Researcher: The target is a winged helix-turn-helix transcriptional regulator from a Candidatus Saccharibacteria bacterium.

Target sequence: MLDNLSEEELLIIHRGFYVFGDSTSLKILYELNKFGDKNFSDLRDHLNINPASLSKKLKVLIEVGLVVADRTHDNLRVFYSIGKHRRALRKFLESFEKISKQL

Starting binder: MEKFTAMDFLDEQLEAAREFRKDGFFPSKEVYEFFLLFVLNLAMKVAEKLSGGKISGKEWYEKNRKEIEEKIEKLLNE

This is the structural model for those sequences.
Amino acid sequence: MLDNLSEEELLIIHRGFYVFGDSTSLKILYELNKFGDKNFSDLRDHLNINPASLSKKLKVLIEVGLVVADRTHDNLRVFYSIGKHRRALRKFLESFEKISKQL
Amino acid sequence: MEKFTAMDFLDEQLEAAREFRKDGFFPSKEVYEFFLLFVLNLAMKVAEKLSGGKISGKEWYEKNRKEIEEKIEKLLNE
Repeated sequence: MLDNLSEEELLIIHRGFYVFGDSTSLKILYELNKFGDKNFSDLRDHLNINPASLSKKLKVLIEVGLVVADRTHDNLRVFYSIGKHRRALRKFLESFEKISKQL
Repeated sequence: MEKFTAMDFLDEQLEAAREFRKDGFFPSKEVYEFFLLFVLNLAMKVAEKLSGGKISGKEWYEKNRKEIEEKIEKLLNE
């Protein structure tokens, strides 16, 4: 089955599934899902994450549609929020939270 | 006080995958199938971790193979 995937499909899997296998990207998603919209500085400080790394992760998260940047609403700053897949993403993240509480 | 099991984790992850598919997140059924395998591997790692390493993820999968395969097959036939 996987051997029949096109190069384009493999690229999409690598980009999208990289996010789901990347702990930093999951922490960003968890923060936005639990605590609402945040600007770059808030995310950086709350997650204690290298700004170059955060910028790269946000770029990928926006590209795959999991995060949205609102640049037209606030001329002073960009705010990041969970995108169109909010319900599915919440279900995905909640099971990790439940496991974490048991470990 | 019921514990959240590796099978419970798999169930919730499979439901999330189903919701992602309904939202149009996956470009094809083939990518969706790959994602279902990915979440199965997560559940295997969870099972091993919850056991403190006493049961490997592969052992957990083999012990529960029939139930797991039925769940995945059901999703693929929707």

Modeller: Every structure and outcome here is a computed prediction, and none has been measured.

Researcher: Would D23T make a stronger or weaker binder?

Modeller: Stronger, by prediction. Asp23, in the binder's first helix, only grazes the target's Lys84, His85 and Ala88. Threonine forms a hydrogen bond with His85, so its short, hydroxyl-bearing side chain seems a better fit beside that loop. The binder's Phe20 also gains contact with the target's Leu66, and its Pro27 with Glu8. This variant becomes the parent.

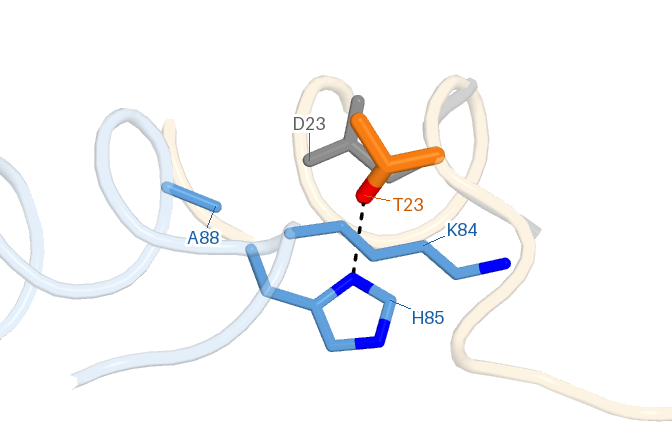
D23T beside target Lys84, His85 and Ala88, with the old side chain gray, the new one orange and target residues blue. These views use one predicted model apiece and draw its polar contacts as dashes; a bond that most other predictions lack is treated as absent in the text.

Researcher: Does T23H/F34V favour binding or disfavour it?

Modeller: The model strongly disfavours it. Histidine at binder position 23 gives up the hydrogen bond to the target's His85. In the second helix, Phe34 lies against the target's Met1, Leu2 and Phe17, whereas the shorter valine reaches only Phe17. Either loss could matter, and the parent stays.

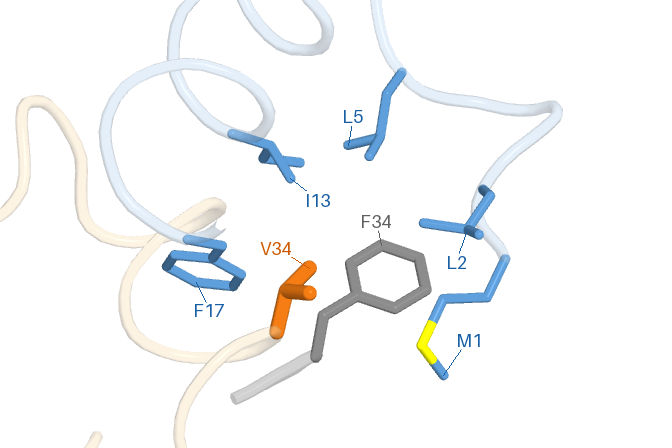
F34V with target Met1, Leu2, Leu5, Ile13 and Phe17.

Researcher: What is the expected binding consequence of K3I/K49Y?

Modeller: None. Binder position 3 hardly reaches the target's Gln102 as either lysine or isoleucine. Tyr49, in the second helix, keeps lysine's contact with the target's Leu103 and adds Ile99. That extra hydrophobic contact brings no evident gain, so neither edit is carried forward.

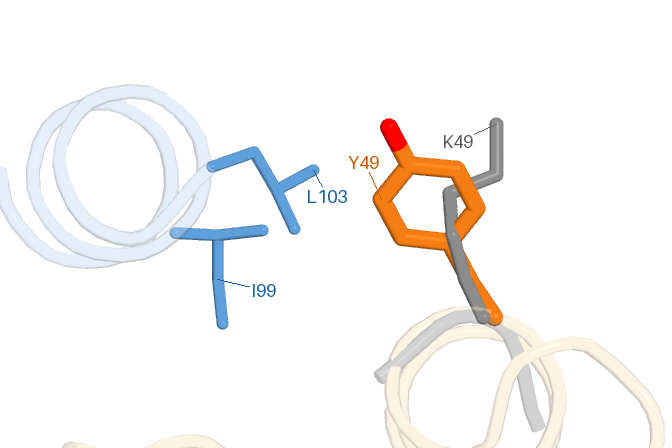
K49Y with target Ile99 and Leu103.

Researcher: Should F25H be avoided?

Modeller: Yes, predicted binding drops sharply. Phe25, in the loop after the binder's first helix, nestles among the target's Ile12, Phe20, Leu66 and His85. With histidine, the model cannot place the binder reliably. A smaller, more polar ring probably suits this largely hydrophobic patch poorly.

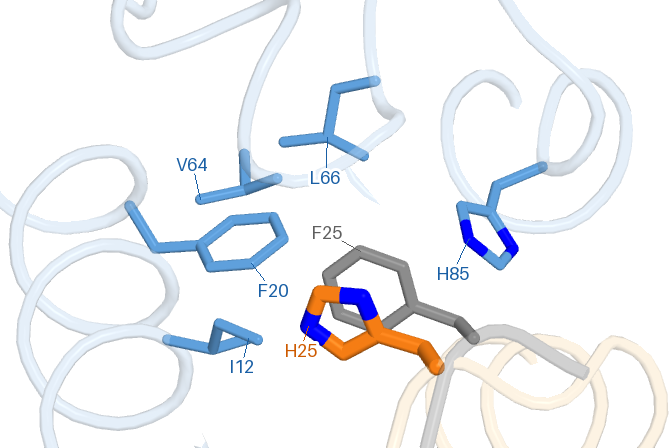
F25H with target Ile12, Phe20, Val64, Leu66 and His85.

Researcher: Would you keep E19S/F20M or drop it?

Modeller: Drop it; modelled binding suffers badly, and the docking becomes uncertain. In the parent's first helix, Glu19 rests on the target's Ala88, while Phe20 sits among the target's own Phe20, Leu66, His85, Ala88 and Leu89. Flexible methionine may fill that space less well than a rigid ring, but the serine could also contribute.

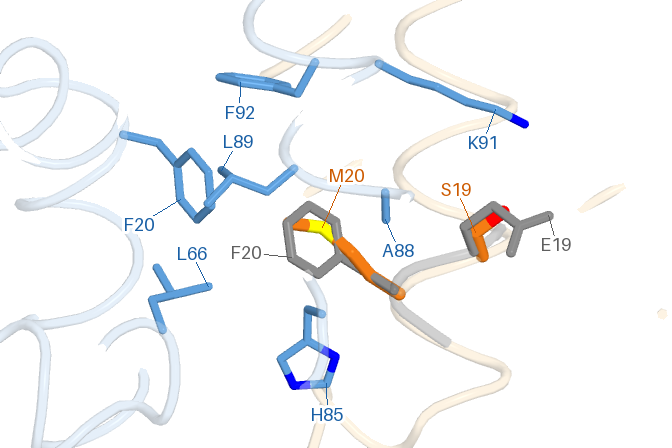
E19S/F20M with target Phe20, Leu66, His85, Ala88, Leu89, Lys91 and Phe92.

Researcher: Would F20I/P27H bind more strongly or more weakly?

Modeller: Far more weakly, the model predicts, with no dependable binding arrangement. Isoleucine keeps binder position 20 hydrophobic but lacks the broad, flat ring. Histidine replaces a loop proline that lies against the target's Glu8, Glu9 and Ile12. This pair cannot show which edit does the damage.

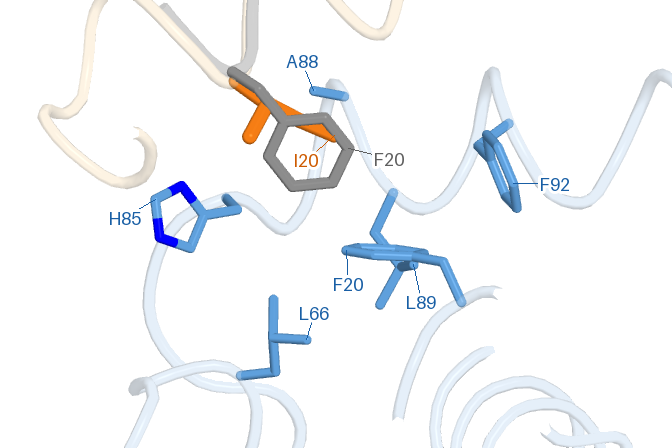
F20I with target Phe20, Leu66, His85, Ala88, Leu89 and Phe92.

Researcher: Is Q13V favourable or unfavourable for binding?

Modeller: Favourable, in the prediction. Gln13, in the binder's first helix, touches the target's Phe92 and hydrogen-bonds to its backbone and to Ser95. Valine keeps only the nonpolar contact with Phe92. The binder's Glu12 now hydrogen-bonds to Ser95, though it lies less snugly against that residue and Lys98. In the second helix, Phe38 gains the target's Phe17 and Val39 gains Phe92. A compact hydrophobic side chain may let both helices settle around these rings. This is the new parent.

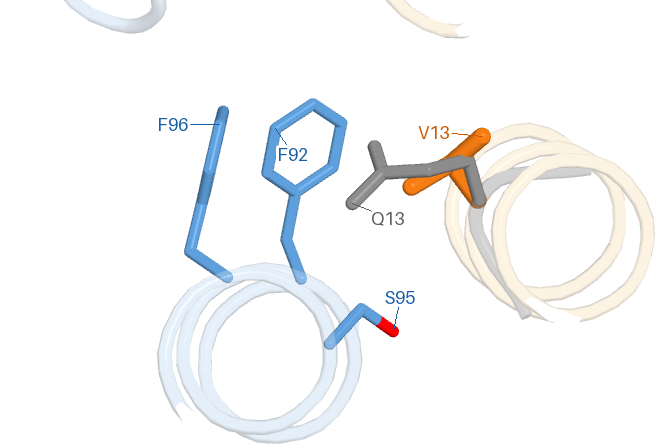
Q13V with target Phe92, Ser95 and Phe96.

Researcher: How would you sum up the predicted effect of E15D?

Modeller: Negligible. Glu15, in the binder's first helix, lies along the target's Lys91. Aspartate keeps that contact and adds a salt bridge, while the binder's Glu19 gains contact with Lys91 and Ala16 loses it. Salt bridges exposed to water often add little, which may apply here. The parent keeps Glu15.

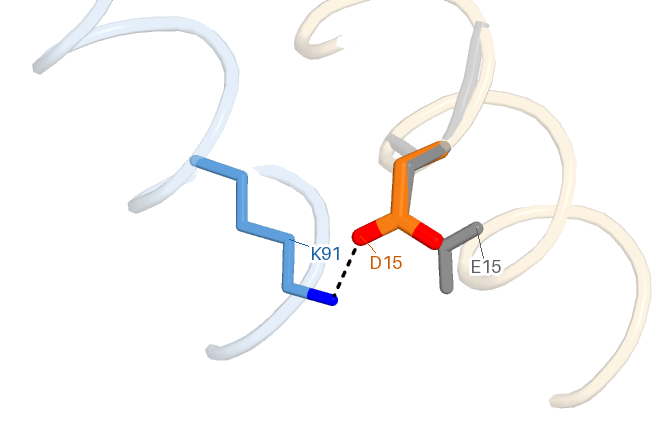
E15D with target Lys91.

Researcher: Is K3P/G24L something to avoid?

Modeller: Yes, expected binding falls steeply, and the binder's position becomes unclear. The old contacts don't explain this, since the binder's Lys3 only brushes the target's Gln102, and Gly24 only brushes His85. Both sit in loops, where proline restricts the backbone and leucine cannot easily adopt some of glycine's conformations. Either edit might distort a loop.

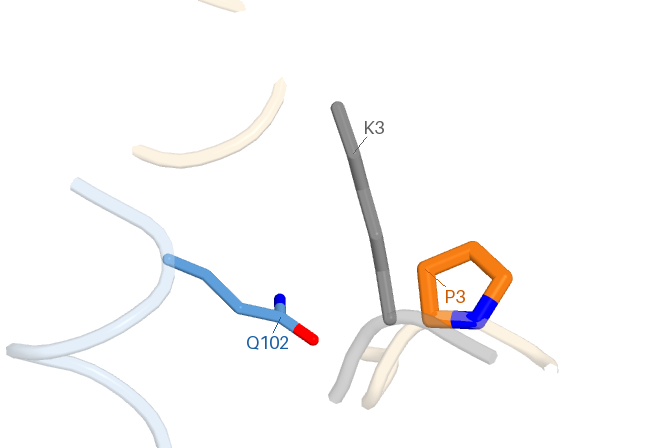
K3P with target Gln102.

Researcher: Would you keep or drop P27H on its own?

Modeller: Drop it; predicted binding is much worse. Histidine still touches the target's Ile12 but loses proline's contacts with Glu8 and Glu9. The binder's Phe25 and Val31 also lose Ile12, and Phe35 loses Phe92. Proline probably holds the loop in a shape that positions its neighbours. This edit alone could account for the earlier F20I/P27H result.

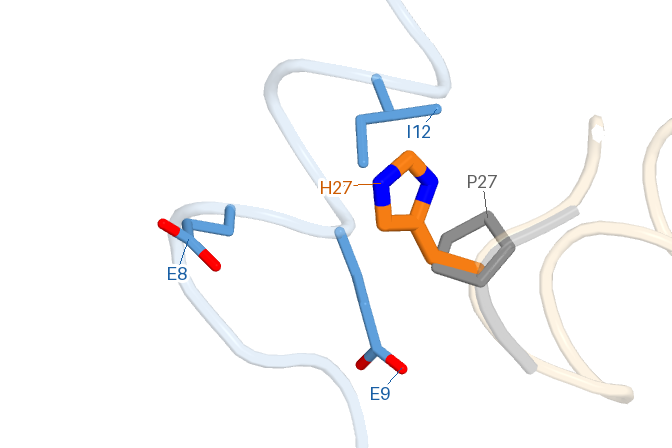
P27H with target Glu8, Glu9 and Ile12.

Researcher: Does F4I/F20S give a stronger or weaker binder?

Modeller: A much weaker one by prediction, with no trustworthy placement on the target. Phe4, in the binder's opening loop, covers the target's Lys98 and Ile99, and its backbone hydrogen-bonds to Gln102. Isoleucine offers less surface there. Small, polar serine at binder position 20 would leave a hydrophobic hollow largely empty. With both rings gone, their roles can't be separated.

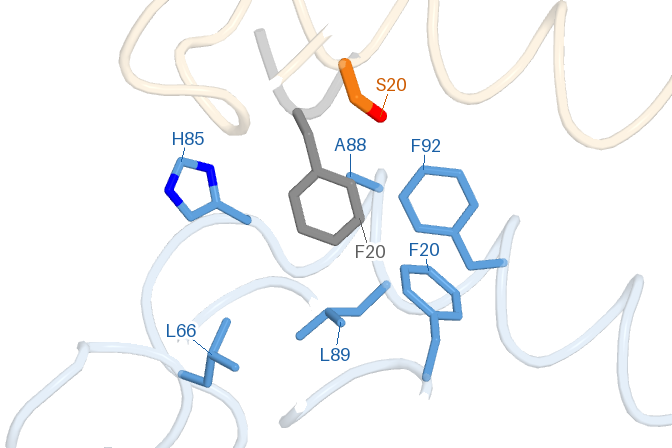
F20S with target Phe20, Leu66, His85, Ala88, Leu89 and Phe92.

Researcher: Does E12F help binding or hinder it?

Modeller: Neither, the model suggests. The binder's Glu12 has a hydrogen bond to the target's Ser95 and a salt bridge to Lys98. Phenylalanine trades these for contact along Lys91, Glu94, Ser95 and Lys98. The binder's Phe4 gains Ser95, but Phe35 and Val39 lose Phe92. Gains and losses may cancel, and Glu12 stays.

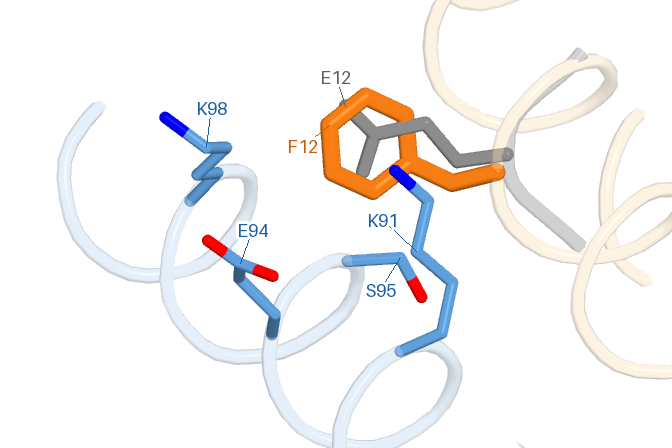
E12F with target Lys91, Glu94, Ser95 and Lys98.

Researcher: Briefly, what is F25V expected to do to binding?

Modeller: Weaken it greatly. The model no longer settles on a bound arrangement. Valine is hydrophobic, but probably too short to span the target's Ile12, Phe20, Leu66 and His85 as phenylalanine does. Together with F25H, this suggests that binder position 25 needs both size and nonpolar character.

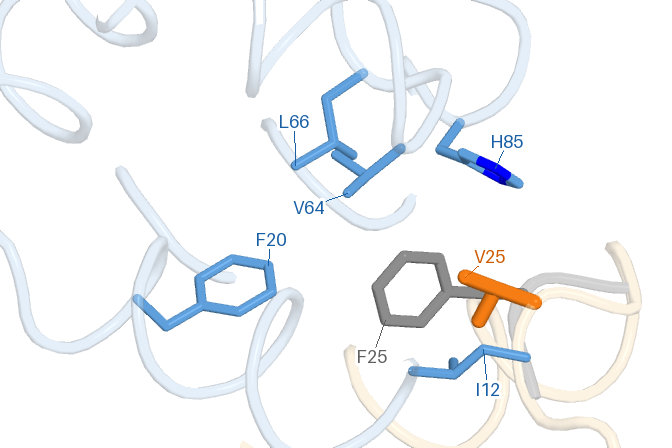
F25V with target Ile12, Phe20, Val64, Leu66 and His85.

Researcher: Should E30H/F34R be avoided?

Modeller: No, it boosts predicted binding. Glu30, in the binder's second helix, sits near the target's Glu9, another negative charge. Histidine removes that pairing and only skims Leu5. Arg34 lies against the target's Ile13 and Phe17, as Phe34 does in the parent, presumably using its long aliphatic stem. Relief of repulsion is a plausible cause, but neither edit is tested alone. Both enter the parent.

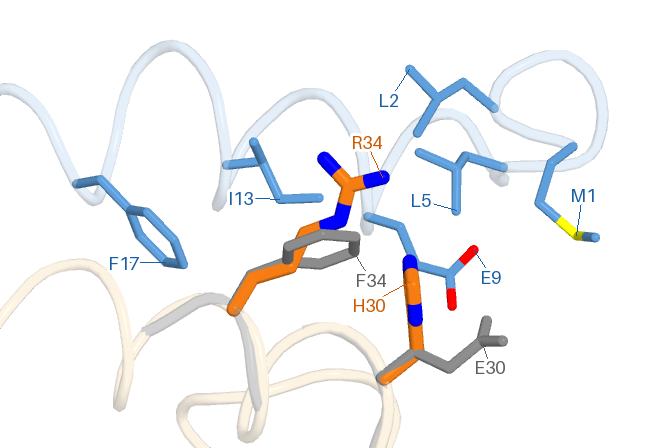
E30H/F34R with target Met1, Leu2, Leu5, Glu9, Ile13 and Phe17.

Researcher: Would you keep A16S/V31A or drop it?

Modeller: Drop it; modelled binding suffers. Ser16, in the binder's first helix, keeps alanine's contacts with the target's Lys91 and Phe92 and adds a hydrogen bond to the backbone of Ala88. In the second helix, Val31 meets the target's Glu9, Ile12, Ile13 and Phe17, whereas alanine touches only His14. The binder's Phe25 and Pro27 lose contacts too, although Leu42 gains the target's Phe96. Lost packing may outweigh the new bond, but the edits aren't separated.

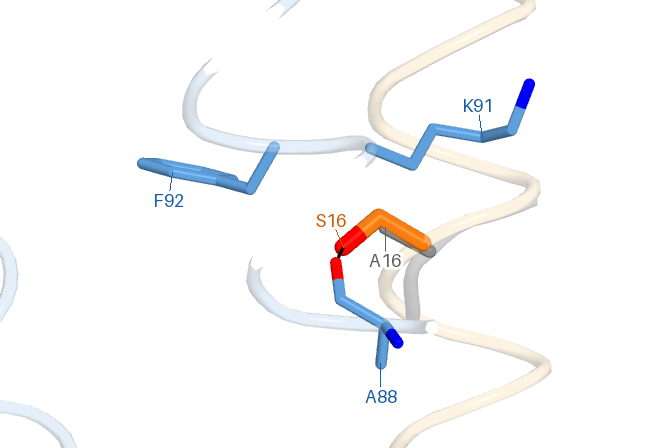
A16S with target Ala88, Lys91 and Phe92.

Researcher: Would T23D/F35W strengthen or weaken binding?

Modeller: Weaken it greatly, by prediction. Restoring the binder's Asp23 removes the hydrogen bond to the target's His85. Trp35, in the second helix, touches the target's Phe17, Phe20 and Phe92, just as phenylalanine does. The binder's Glu12 gains contact with Lys98, but Phe25 and Val31 lose Ile12, and Pro27 loses Glu8. The reversal probably costs something, given D23T, and the bulkier ring may also push its neighbours away.

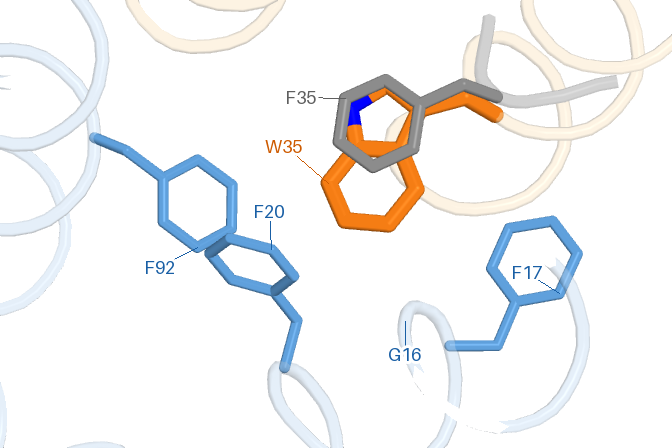
F35W with target Gly16, Phe17, Phe20 and Phe92.

Researcher: Which design is best overall?

Modeller: The one carrying Q13V/D23T/E30H/F34R. It is predicted to bind far better than the start, with a confidently modelled interface.

Final binder: MEKFTAMDFLDEVLEAAREFRKTGFFPSKHVYERFLLFVLNLAMKVAEKLSGGKISGKEWYEKNRKEIEEKIEKLLNE

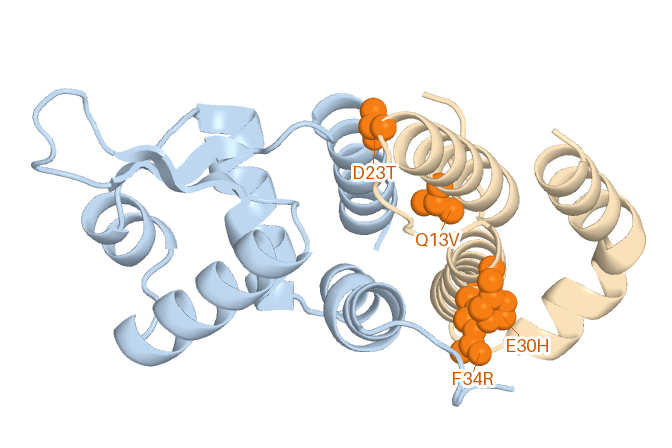
The whole final complex, with the target pale blue, the binder pale orange and side chains that differ from the start as orange spheres.

Researcher: What does this target want from a binder?

Modeller: The predictions favour hydrophobic coverage of the target's Ile12, Phe17, Phe20, Leu66 and Phe92. On the binder, the clearest requirements are a large nonpolar ring at position 25 and proline at 27. Phe20, Val31 and Phe35 also look worth keeping, though they change only in paired edits. The binder's Phe4, Phe9, Val46 and Leu50 extend the interface over the target's Ile99, but their individual importance is untested.

The model also favours compact valine at binder position 13, threonine at 23 to bond with the target's His85, and the His30/Arg34 pair, which leaves no acid at position 30 near the target's Glu9. Extra contacts from binder positions 12, 15 and 49 bring no evident benefit. The predictions argue against shrinking the buried side chains, making them polar, or disturbing the loop between the first two helices.